Minibinder variants against a putative restriction endonuclease domain-containing protein from Chlorobiales

Target, a putative restriction endonuclease domain-containing protein from Chlorobiales: MPLSDFREWTPEDGFKYEWDNGILKTTSGMKNKERLIVSRLSRQFARTKAYQAGGELLPETDTLFAPVNKVRIPDLAFFTYEQLLQSEKGDEPIPAFVIEIISPTNTADESQTKLADYFSSDVQVVWEIFPKNKLVRVYTSLKAVTICTGDDVCSAAPAIADFTITPNQLFS
Starting binder, 70 residues: GRARRELEAARRMSPEQLRALARQAEAAYRRNPGGFWLRLFWQFLEKAVRRPDSRDFYLQFAYNILERGQ

Predicted complex (target, then binder):
């Protein structure tokens, strides 16, 4: 399926679809428990300078990662106000910050491929949130990760300098 | 404000009424395809239509976007 056909296509079966170099791939939708996590992240984001300047932390937004020729749907993606204005001109912005909420059904290979796609496309920071294990992996590159538990500070710097949360706040 | 009142109205729509609203948003986007805010509004409405158990979650984001894009 060409990208242009995918963009015009509205699936009627209720599944979430990603596009990988002409190939459709289904993904699971966001579950109720994950929506509480998203709500907490959104409230915390609303306190940041990035939010005050017009940026958005958006759930499940179809995003073209042109360097890897894929449309992915990050669980959350941060776009600056300038990127949103550029989008009004028809640009396809790459989010500086992505969050993926990991379920027990995700494989390590799938997660690693997503990380590679994001960093190859110049995403600056990726969080992997593990609700079952109550931990967050904070990546600033494919080779740089901090594992946060308890009261460790998860930081979105440098993508969002003042966006922080602890696993205890996130999973309470 | 106005976006909050429109959200409350959308919460009361039938599934058919919400589908019609999503089609109107799609048509508006296609007349102005550089409109990122309009694309997001349309896409969140589509998700609200297709995932009825998450309808309110997606409606809240749709109307937050509408308010921010003003």
């Amino acid at each position: 399926m060409p990208l242009s056909d995918f963009r015009e296509w509205t699936p009627e079966d209720g599944f979430k679809y990603e596009w990988d170099n002409g190939i459709l791939k289904t993904t699971s939708g966001m579950k109720n428990k994950e929506r509480l996590i998203v709500s907490r992240l959104s409230r915390q984001f609303a306190r940041t300078k990035a939010y005050q300047a017009g940026g958005e932390l958006l759930p499940e937004t179809d995003t073209l990662f042109a360097p890897v020729n894929k449309v992915r749907i990050p669980d959350l993606a941060f776009f600056t106000y300038e990127q949103l204005l550029q989008s009004e001109k028809g640009d396809e912005p790459i989010p500086a910050f992505v969050i993926e909420i990991i379920s027990p059904t995700n494989t390590a290979d799938e997660s690693q491929t997503k990380l590679a796609d994001y960093f190859s496309s110049d995403v600056q920071v990726v969080w992997e949130i593990f609700p079952k294990n109550k931990l967050v992996r904070v990546y600033t590159s494919l080779k740089a990760v901090t594992i946060c538990t308890g009261d460790d500070v998860c930081s979105a710097a440098p993508a969002i300098a003042d966006f922080t949360i602890t696993p205890n706040q996130l999973f309470s | 404000g106005r976006a909050r009142r429109e959200l409350e109205a959308a919460r009361r729509m039938s599934p058919e009424q919400l589908r019609a609203l999503a089609r109107q948003a799609e048509a508006a986007y296609r007349r102005n395809p550089g409109g990122f805010w309009l694309r997001l509004f349309w896409q969140f409405l589509e998700k609200a239509v297709r995932r009825p158990d998450s309808r309110d979650f997606y409606l809240q984001f749709a109307y937050n976007i509408l308010e921010r894009g003003q």

Nothing described here has been tested at the bench: the structures, their contacts and the effects of the mutations are all computed predictions.

1. The first variant makes two mutations on the binder's helix 3, Trp37 to Ile and Phe44 to Trp. The starting binder has no reliable predicted placement on the target, so the old contacts of both residues are unknown. Regarding the target, the Trp37 to Ile, Phe44 to Trp variant is predicted to be a better binder than the parent sequence, and it becomes the new parent. Ile37 now lies against the target's Glu88 and hydrogen-bonds to it through its backbone. Trp44 packs against target Leu58 and Pro59, and its side chain hydrogen-bonds to the backbone of Pro59. The two mutations arrive together, so neither can be credited alone.

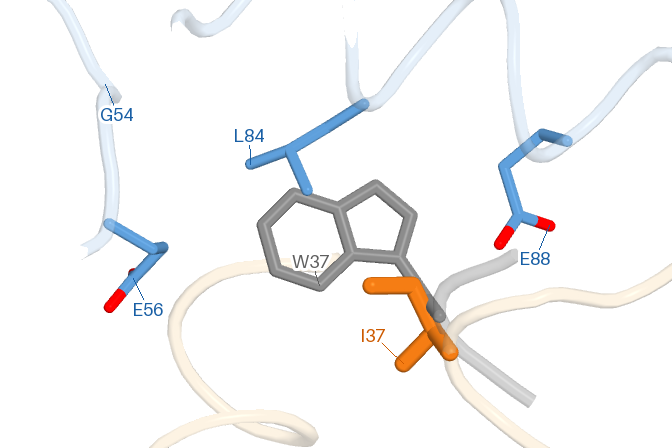
Close-up of binder mutation Trp37 to Ile, with the old side chain in gray, the new one in orange, and target residues Gly54, Glu56, Leu84 and Glu88 in blue. The close-ups each come from a single predicted structure, whose polar contacts are dashed; only those that persist from model to model count as bonds in the text.

2. Glu26 to Gln, on helix 2, is combined with Gly35 to Ser, in the loop before helix 3. Glu26 has no lasting contact with the target, and Gly35 only grazes Glu88. Think of Glu26 to Gln with Gly35 to Ser as a predicted upgrade to binding; the pair is carried forward. Gln26 hydrogen-bonds to the backbone of target Glu8, and Ser35 lightly meets Ser87. Nearby, binder Phe36 moves from Glu88 to Phe79, while Arg39 gains a hydrogen bond to the backbone of Asp62. Removing a negative charge close to Glu8 may help, but the two mutations are not separated.

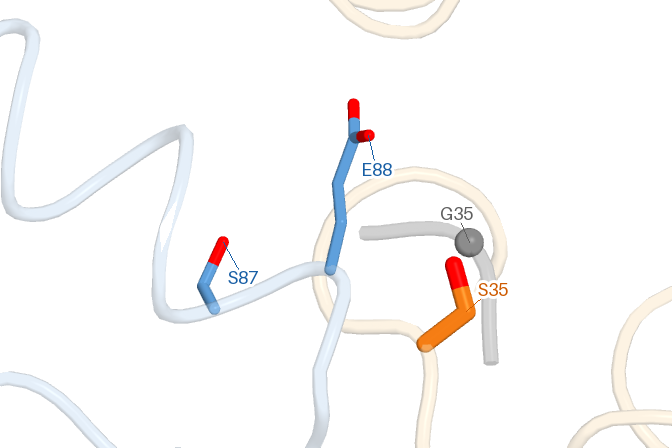
Close-up of binder mutation Gly35 to Ser, with target residues Ser87 and Glu88.

3. Arg30 to Lys is a change on helix 2, where Arg30 forms a salt bridge with target Glu8. Entry — Arg30 to Lys, binder against the target: no predicted change from the parent sequence, which stays as it is. Lys30 still rests against Glu8, but the salt bridge is gone. The likely inference is that this salt bridge adds little to predicted binding.

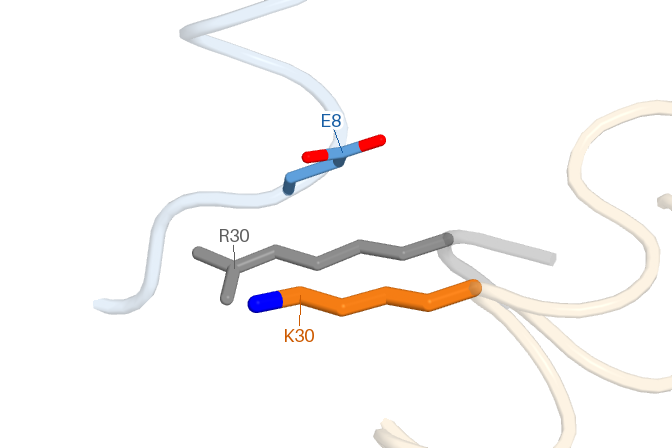
Close-up of binder mutation Arg30 to Lys, with target residue Glu8.

4. Trp44 to Phe puts the starting residue back on helix 3. Trp44 packs against target Leu58 and Pro59 and hydrogen-bonds to the backbone of Pro59. Regarding the target, the Trp44 to Phe variant is predicted to be a far better binder than the parent sequence, and it takes over as parent. Phe44 keeps the packing and gives up the hydrogen bond. Around it, Phe36 pairs backbone to backbone with Gln86, Ile37 shifts from Glu88 to Leu84, and binder Leu40 reaches Leu58. A plausible reason is that the smaller aromatic ring lets its neighbors settle better on this apolar patch.

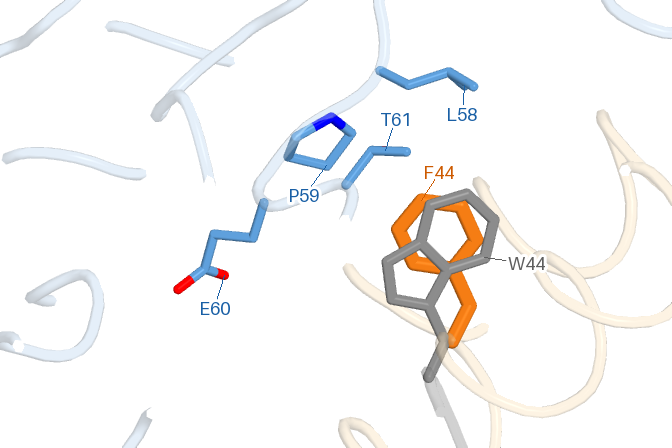
Close-up of binder mutation Trp44 to Phe, with target residues Leu58, Pro59, Glu60 and Thr61.

5. Phe61 to Ala is on helix 4, where Phe61 packs against target Leu58 and Pro59. Think of Phe61 to Ala as a predicted downgrade to binding; the parent sequence is kept. Ala61 still touches Pro59 but no longer reaches Leu58. Phe36 loses its backbone pairing with Gln86, and Ile37 swings from Leu84 back to Glu88, although Arg39 gains a salt bridge with Asp62. The loss of apolar bulk is the probable cause.

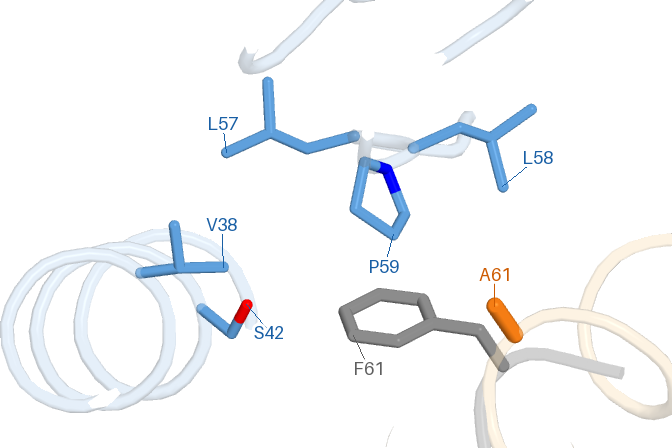
Close-up of binder mutation Phe61 to Ala, with target residues Val38, Ser42, Leu57, Leu58 and Pro59.

6. Leu40 to Thr, on helix 3, replaces a side chain that packs against target Leu58 and Thr61. Entry — Leu40 to Thr, binder against the target: predicted to be level with the parent sequence, which is retained. Thr40 makes only slight contact with Thr61. Phe36 loses its backbone bond to Gln86 and Arg39 its bond to the backbone of Asp62, while binder Tyr58 gains a hydrogen bond to Arg35 and Gln43 packs against Asp62. The contacts do not clearly explain why losing the leucine costs so little.

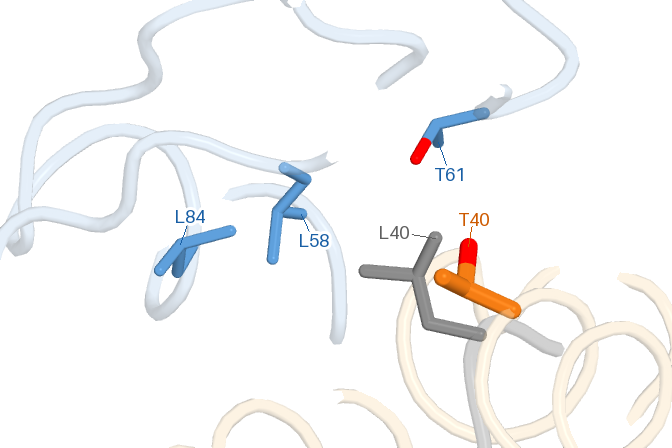
Close-up of binder mutation Leu40 to Thr, with target residues Leu58, Thr61 and Leu84.

7. Phe36 to Leu, on helix 3, is paired with Phe61 to Glu, on helix 4. Phe36 packs against target Thr61, Phe79, Leu84 and Pro93 and pairs with Gln86 through the backbone; Phe61 covers Leu58 and Pro59. Regarding the target, the Phe36 to Leu, Phe61 to Glu variant is predicted to be a far worse binder than the parent sequence, so it is dropped. Leu36 touches only Ser87, and Glu61 only Pro59. Ile37 also leaves Leu84 for Glu88, and Arg39 loses its salt bridge with Glu92. Less aromatic surface at both positions fits the result, but the shares cannot be divided.

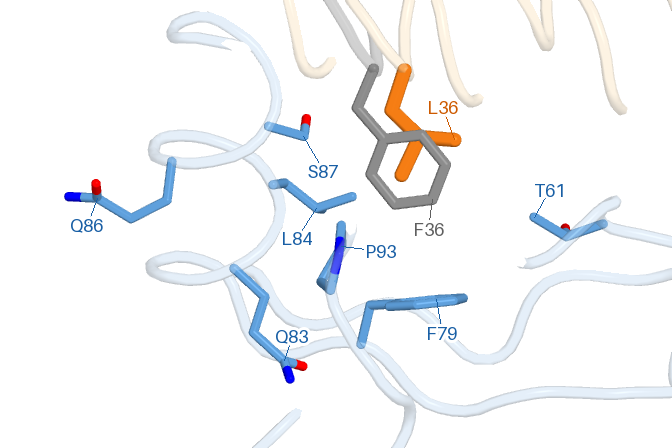
Close-up of binder mutation Phe36 to Leu, with target residues Thr61, Phe79, Gln83, Leu84, Gln86, Ser87 and Pro93.

8. Ser54 to Trp is in the loop before helix 4, where Ser54 packs against target Arg35. Think of Ser54 to Trp as a neutral edit for predicted binding; the parent sequence does not change. Trp54 spreads over Met30, Lys31, Asn32 and Arg35 and hydrogen-bonds to Asn32. Elsewhere, Arg51 gives up its salt bridge with Glu60, and Glu46 its contact with Thr10. The new contacts may simply offset the lost ones.

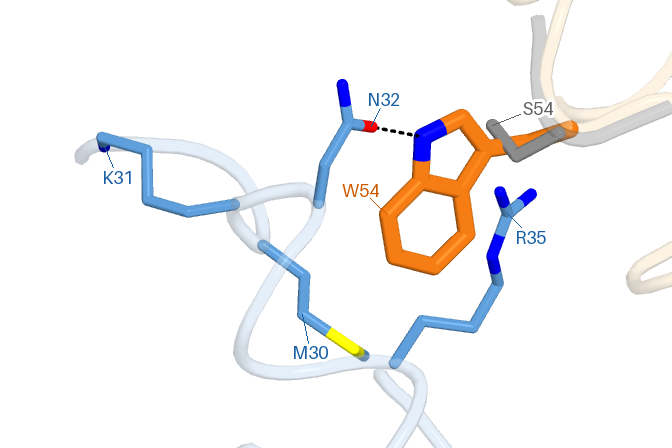
Close-up of binder mutation Ser54 to Trp, with target residues Met30, Lys31, Asn32 and Arg35.

9. Arg30 to Ile returns to helix 2. In the current parent, Arg30 makes only marginal contact with target Glu8. Entry — Arg30 to Ile, binder against the target: no predicted change from the parent sequence, which stays in place. Ile30 packs against Glu8, and Ser54 gains a hydrogen bond to Arg35. As with lysine, the result suggests that the arginine's contact here matters little.

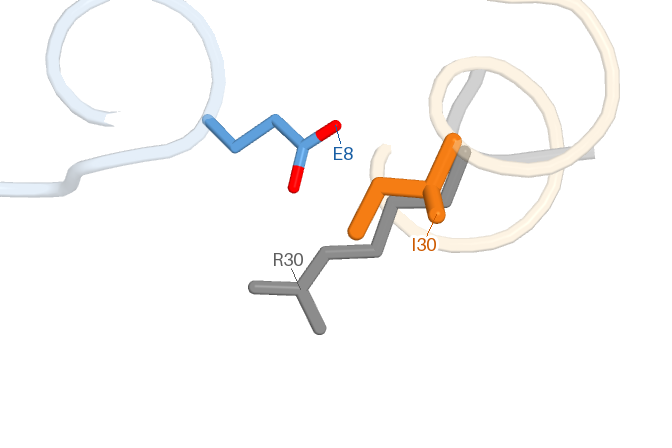
Close-up of binder mutation Arg30 to Ile, with target residue Glu8.

10. Phe36 to Leu appears again, now with Arg68 to Tyr on helix 4. Phe36 has the contacts given in paragraph 7. Arg68 forms a salt bridge with target Glu56, hydrogen-bonds to the backbone of Gly54, and packs against Gly54, Glu56 and Tyr81. Regarding the target, the Phe36 to Leu, Arg68 to Tyr variant is predicted to be a far worse binder than the parent sequence, which is kept. Leu36 holds on to Leu84 and Pro93 but loses Thr61, Phe79 and the backbone pairing. Tyr68 keeps most of the old contacts and adds Leu84, with a hydrogen bond to Glu56 in place of the salt bridge. The smaller, non-aromatic side chain at 36 may contribute, but Arg68 to Tyr is not tested alone.

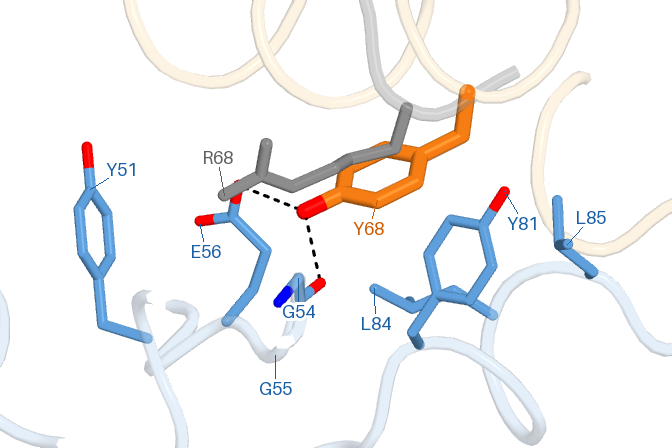
Close-up of binder mutation Arg68 to Tyr, with target residues Tyr51, Gly54, Gly55, Glu56, Tyr81, Leu84 and Leu85.

11. Arg39 to Met is on helix 3. Arg39 forms a salt bridge with target Glu92, hydrogen-bonds to the backbone of Asp62, and packs against Arg7 despite the like charge. Think of Arg39 to Met as a predicted downgrade to binding; the parent sequence remains. Met39 keeps only the packing on Arg7. The probable reason is that methionine has no charge with which to replace the salt bridge.

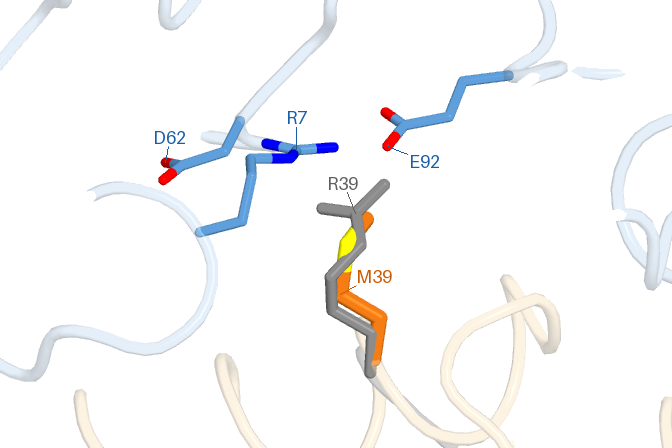
Close-up of binder mutation Arg39 to Met, with target residues Arg7, Asp62 and Glu92.

12. Ile37 to Asn joins Phe44 to Trp, both on helix 3. Ile37 packs against target Leu84, and Phe44 against Leu58 and Pro59. Entry — Ile37 to Asn with Phe44 to Trp, binder against the target: a large predicted regression from the parent sequence, which is retained. Asn37 turns to Glu88, bonding through both backbone and side chain, and leaves Leu84. Trp44 keeps its packing and regains the bond to the backbone of Pro59. Phe36 loses its pairing with Gln86, and binder Leu40 its contact with Leu58. The fourth variant implies that Trp44 carries a cost here; how much Asn37 adds is unknown.

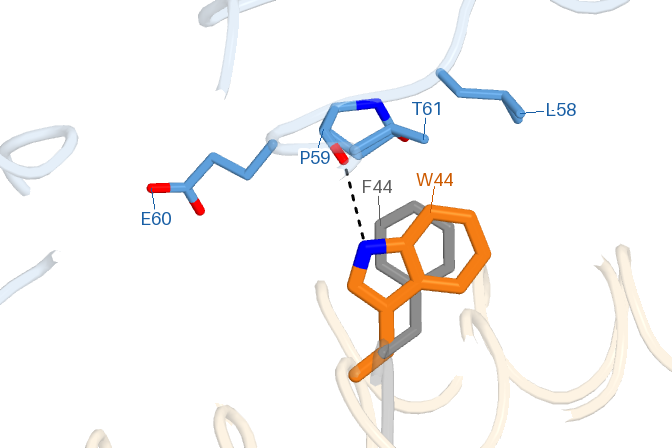
Close-up of binder mutation Phe44 to Trp, with target residues Leu58, Pro59, Glu60 and Thr61.

13. Arg30 to Asp, on helix 2, is combined with Arg68 to Asn, on helix 4. Arg30 just brushes target Glu8, while Arg68 has the Gly54, Glu56 and Tyr81 contacts described in paragraph 10. Regarding the target, the Arg30 to Asp, Arg68 to Asn variant is predicted to be a far worse binder than the parent sequence, which stands. Asp30 has no lasting contact, and Asn68 keeps only a hydrogen bond to Glu56. The loss of positive charge beside acidic target residues is a reasonable explanation, though the mutations are not separated.

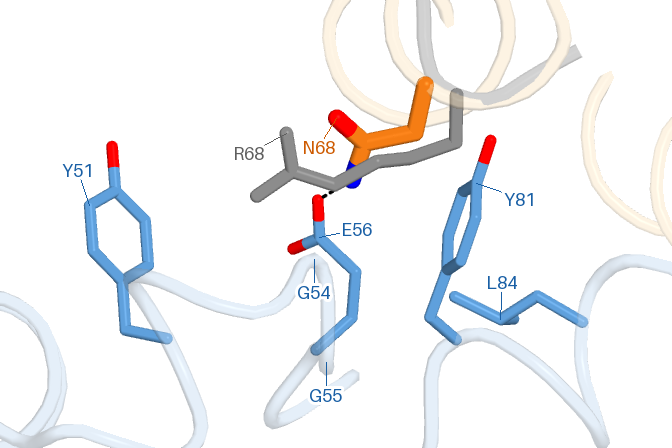
Close-up of binder mutation Arg68 to Asn, with target residues Tyr51, Gly54, Gly55, Glu56, Tyr81 and Leu84.

14. Ser35 to Arg, in the loop before helix 3, comes with Phe57 to Gln, on helix 4. Ser35 lightly touches target Gln86 and Ser87; Phe57 packs against the target's Arg35, Val38 and Pro59. Think of Ser35 to Arg with Phe57 to Gln as a predicted downgrade to binding; the parent sequence is unchanged. The binder's new Arg35 packs against Ser87, while Gln57 just grazes the target's Arg35. Losing the apolar ring at 57 is a likely factor, but the pair is tested only together.

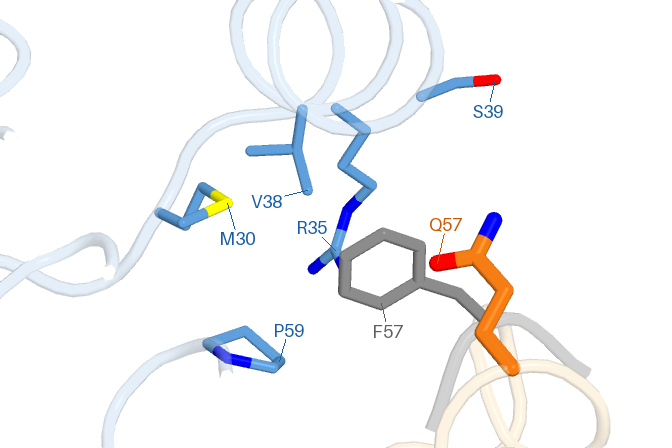
Close-up of binder mutation Phe57 to Gln, with target residues Met30, Arg35, Val38, Ser39 and Pro59.

15. Gln43 to Glu, on helix 3, is paired with Tyr58 to Leu, on helix 4. Gln43 sits lightly against target Arg7 and Asp62, and Tyr58 hydrogen-bonds to Glu60. Entry — Gln43 to Glu with Tyr58 to Leu, binder against the target: a large predicted regression from the parent sequence, which is kept. Glu43 lies near the like charge of Asp62, and the binder's Leu58 has no steady contact. Added negative charge and a lost hydrogen bond both fit, without showing which matters more.

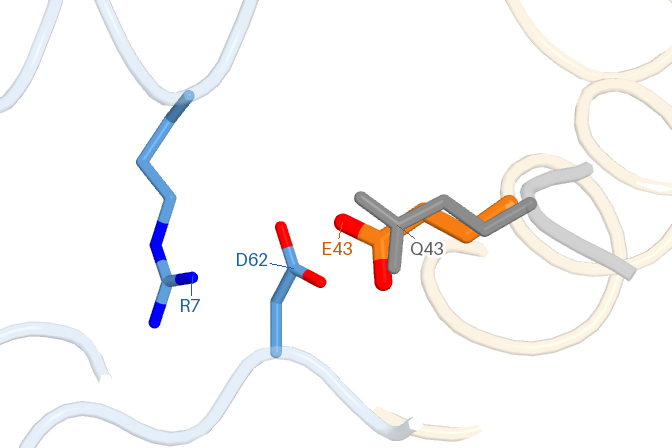
Close-up of binder mutation Gln43 to Glu, with target residues Arg7 and Asp62.

The overall best is the parent sequence set by the fourth variant, predicted to bind far better than the starting binder. It differs from the start by Glu26 to Gln, Gly35 to Ser and Trp37 to Ile, with Phe44 as in the original.

Final binder: GRARRELEAARRMSPEQLRALARQAQAAYRRNPGSFILRLFWQFLEKAVRRPDSRDFYLQFAYNILERGQ

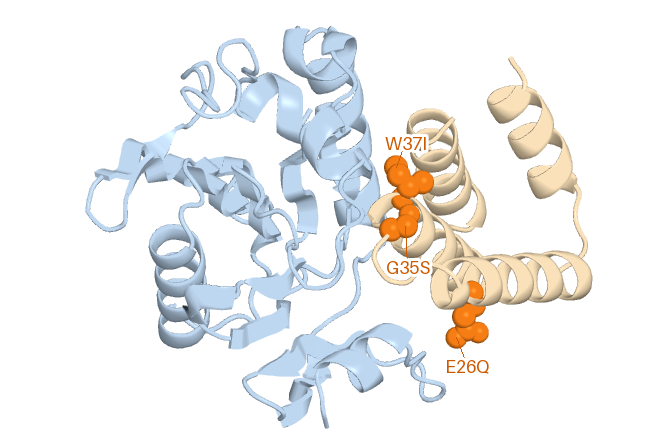
The whole final complex, with the target in pale blue, the binder in pale orange, and the side chains that differ from the start as orange spheres.

What this target wants from a binder, as far as the predictions go, is an apolar, largely aromatic face on helices 3 and 4, framed by positive charge. Position 44 favors Phe over the larger Trp, and position 61 needs more apolar bulk than Ala provides; both pack on target Leu58 and Pro59. Phe at 36 and 57 also looks valuable, though each was replaced only alongside another mutation. Ile37 suits Leu84 in the final model, but its own effect is not isolated. Arg39 is favored over Met, probably for its polar and charged contacts with Asp62 and Glu92. Arg68, beside Glu56, is probably worth keeping too, with the same doubt about paired mutations.

Some positions are forgiving: 30 accepts Lys or Ile, 40 accepts Thr, and 54 accepts Trp, all with no clear predicted gain. The predictions favor avoiding smaller or polar replacements in the aromatic patch, and caution about adding acidic residues near Glu8, Asp62 or the Leu58 and Pro59 surface, where each acidic mutation came with a second change and a large predicted loss.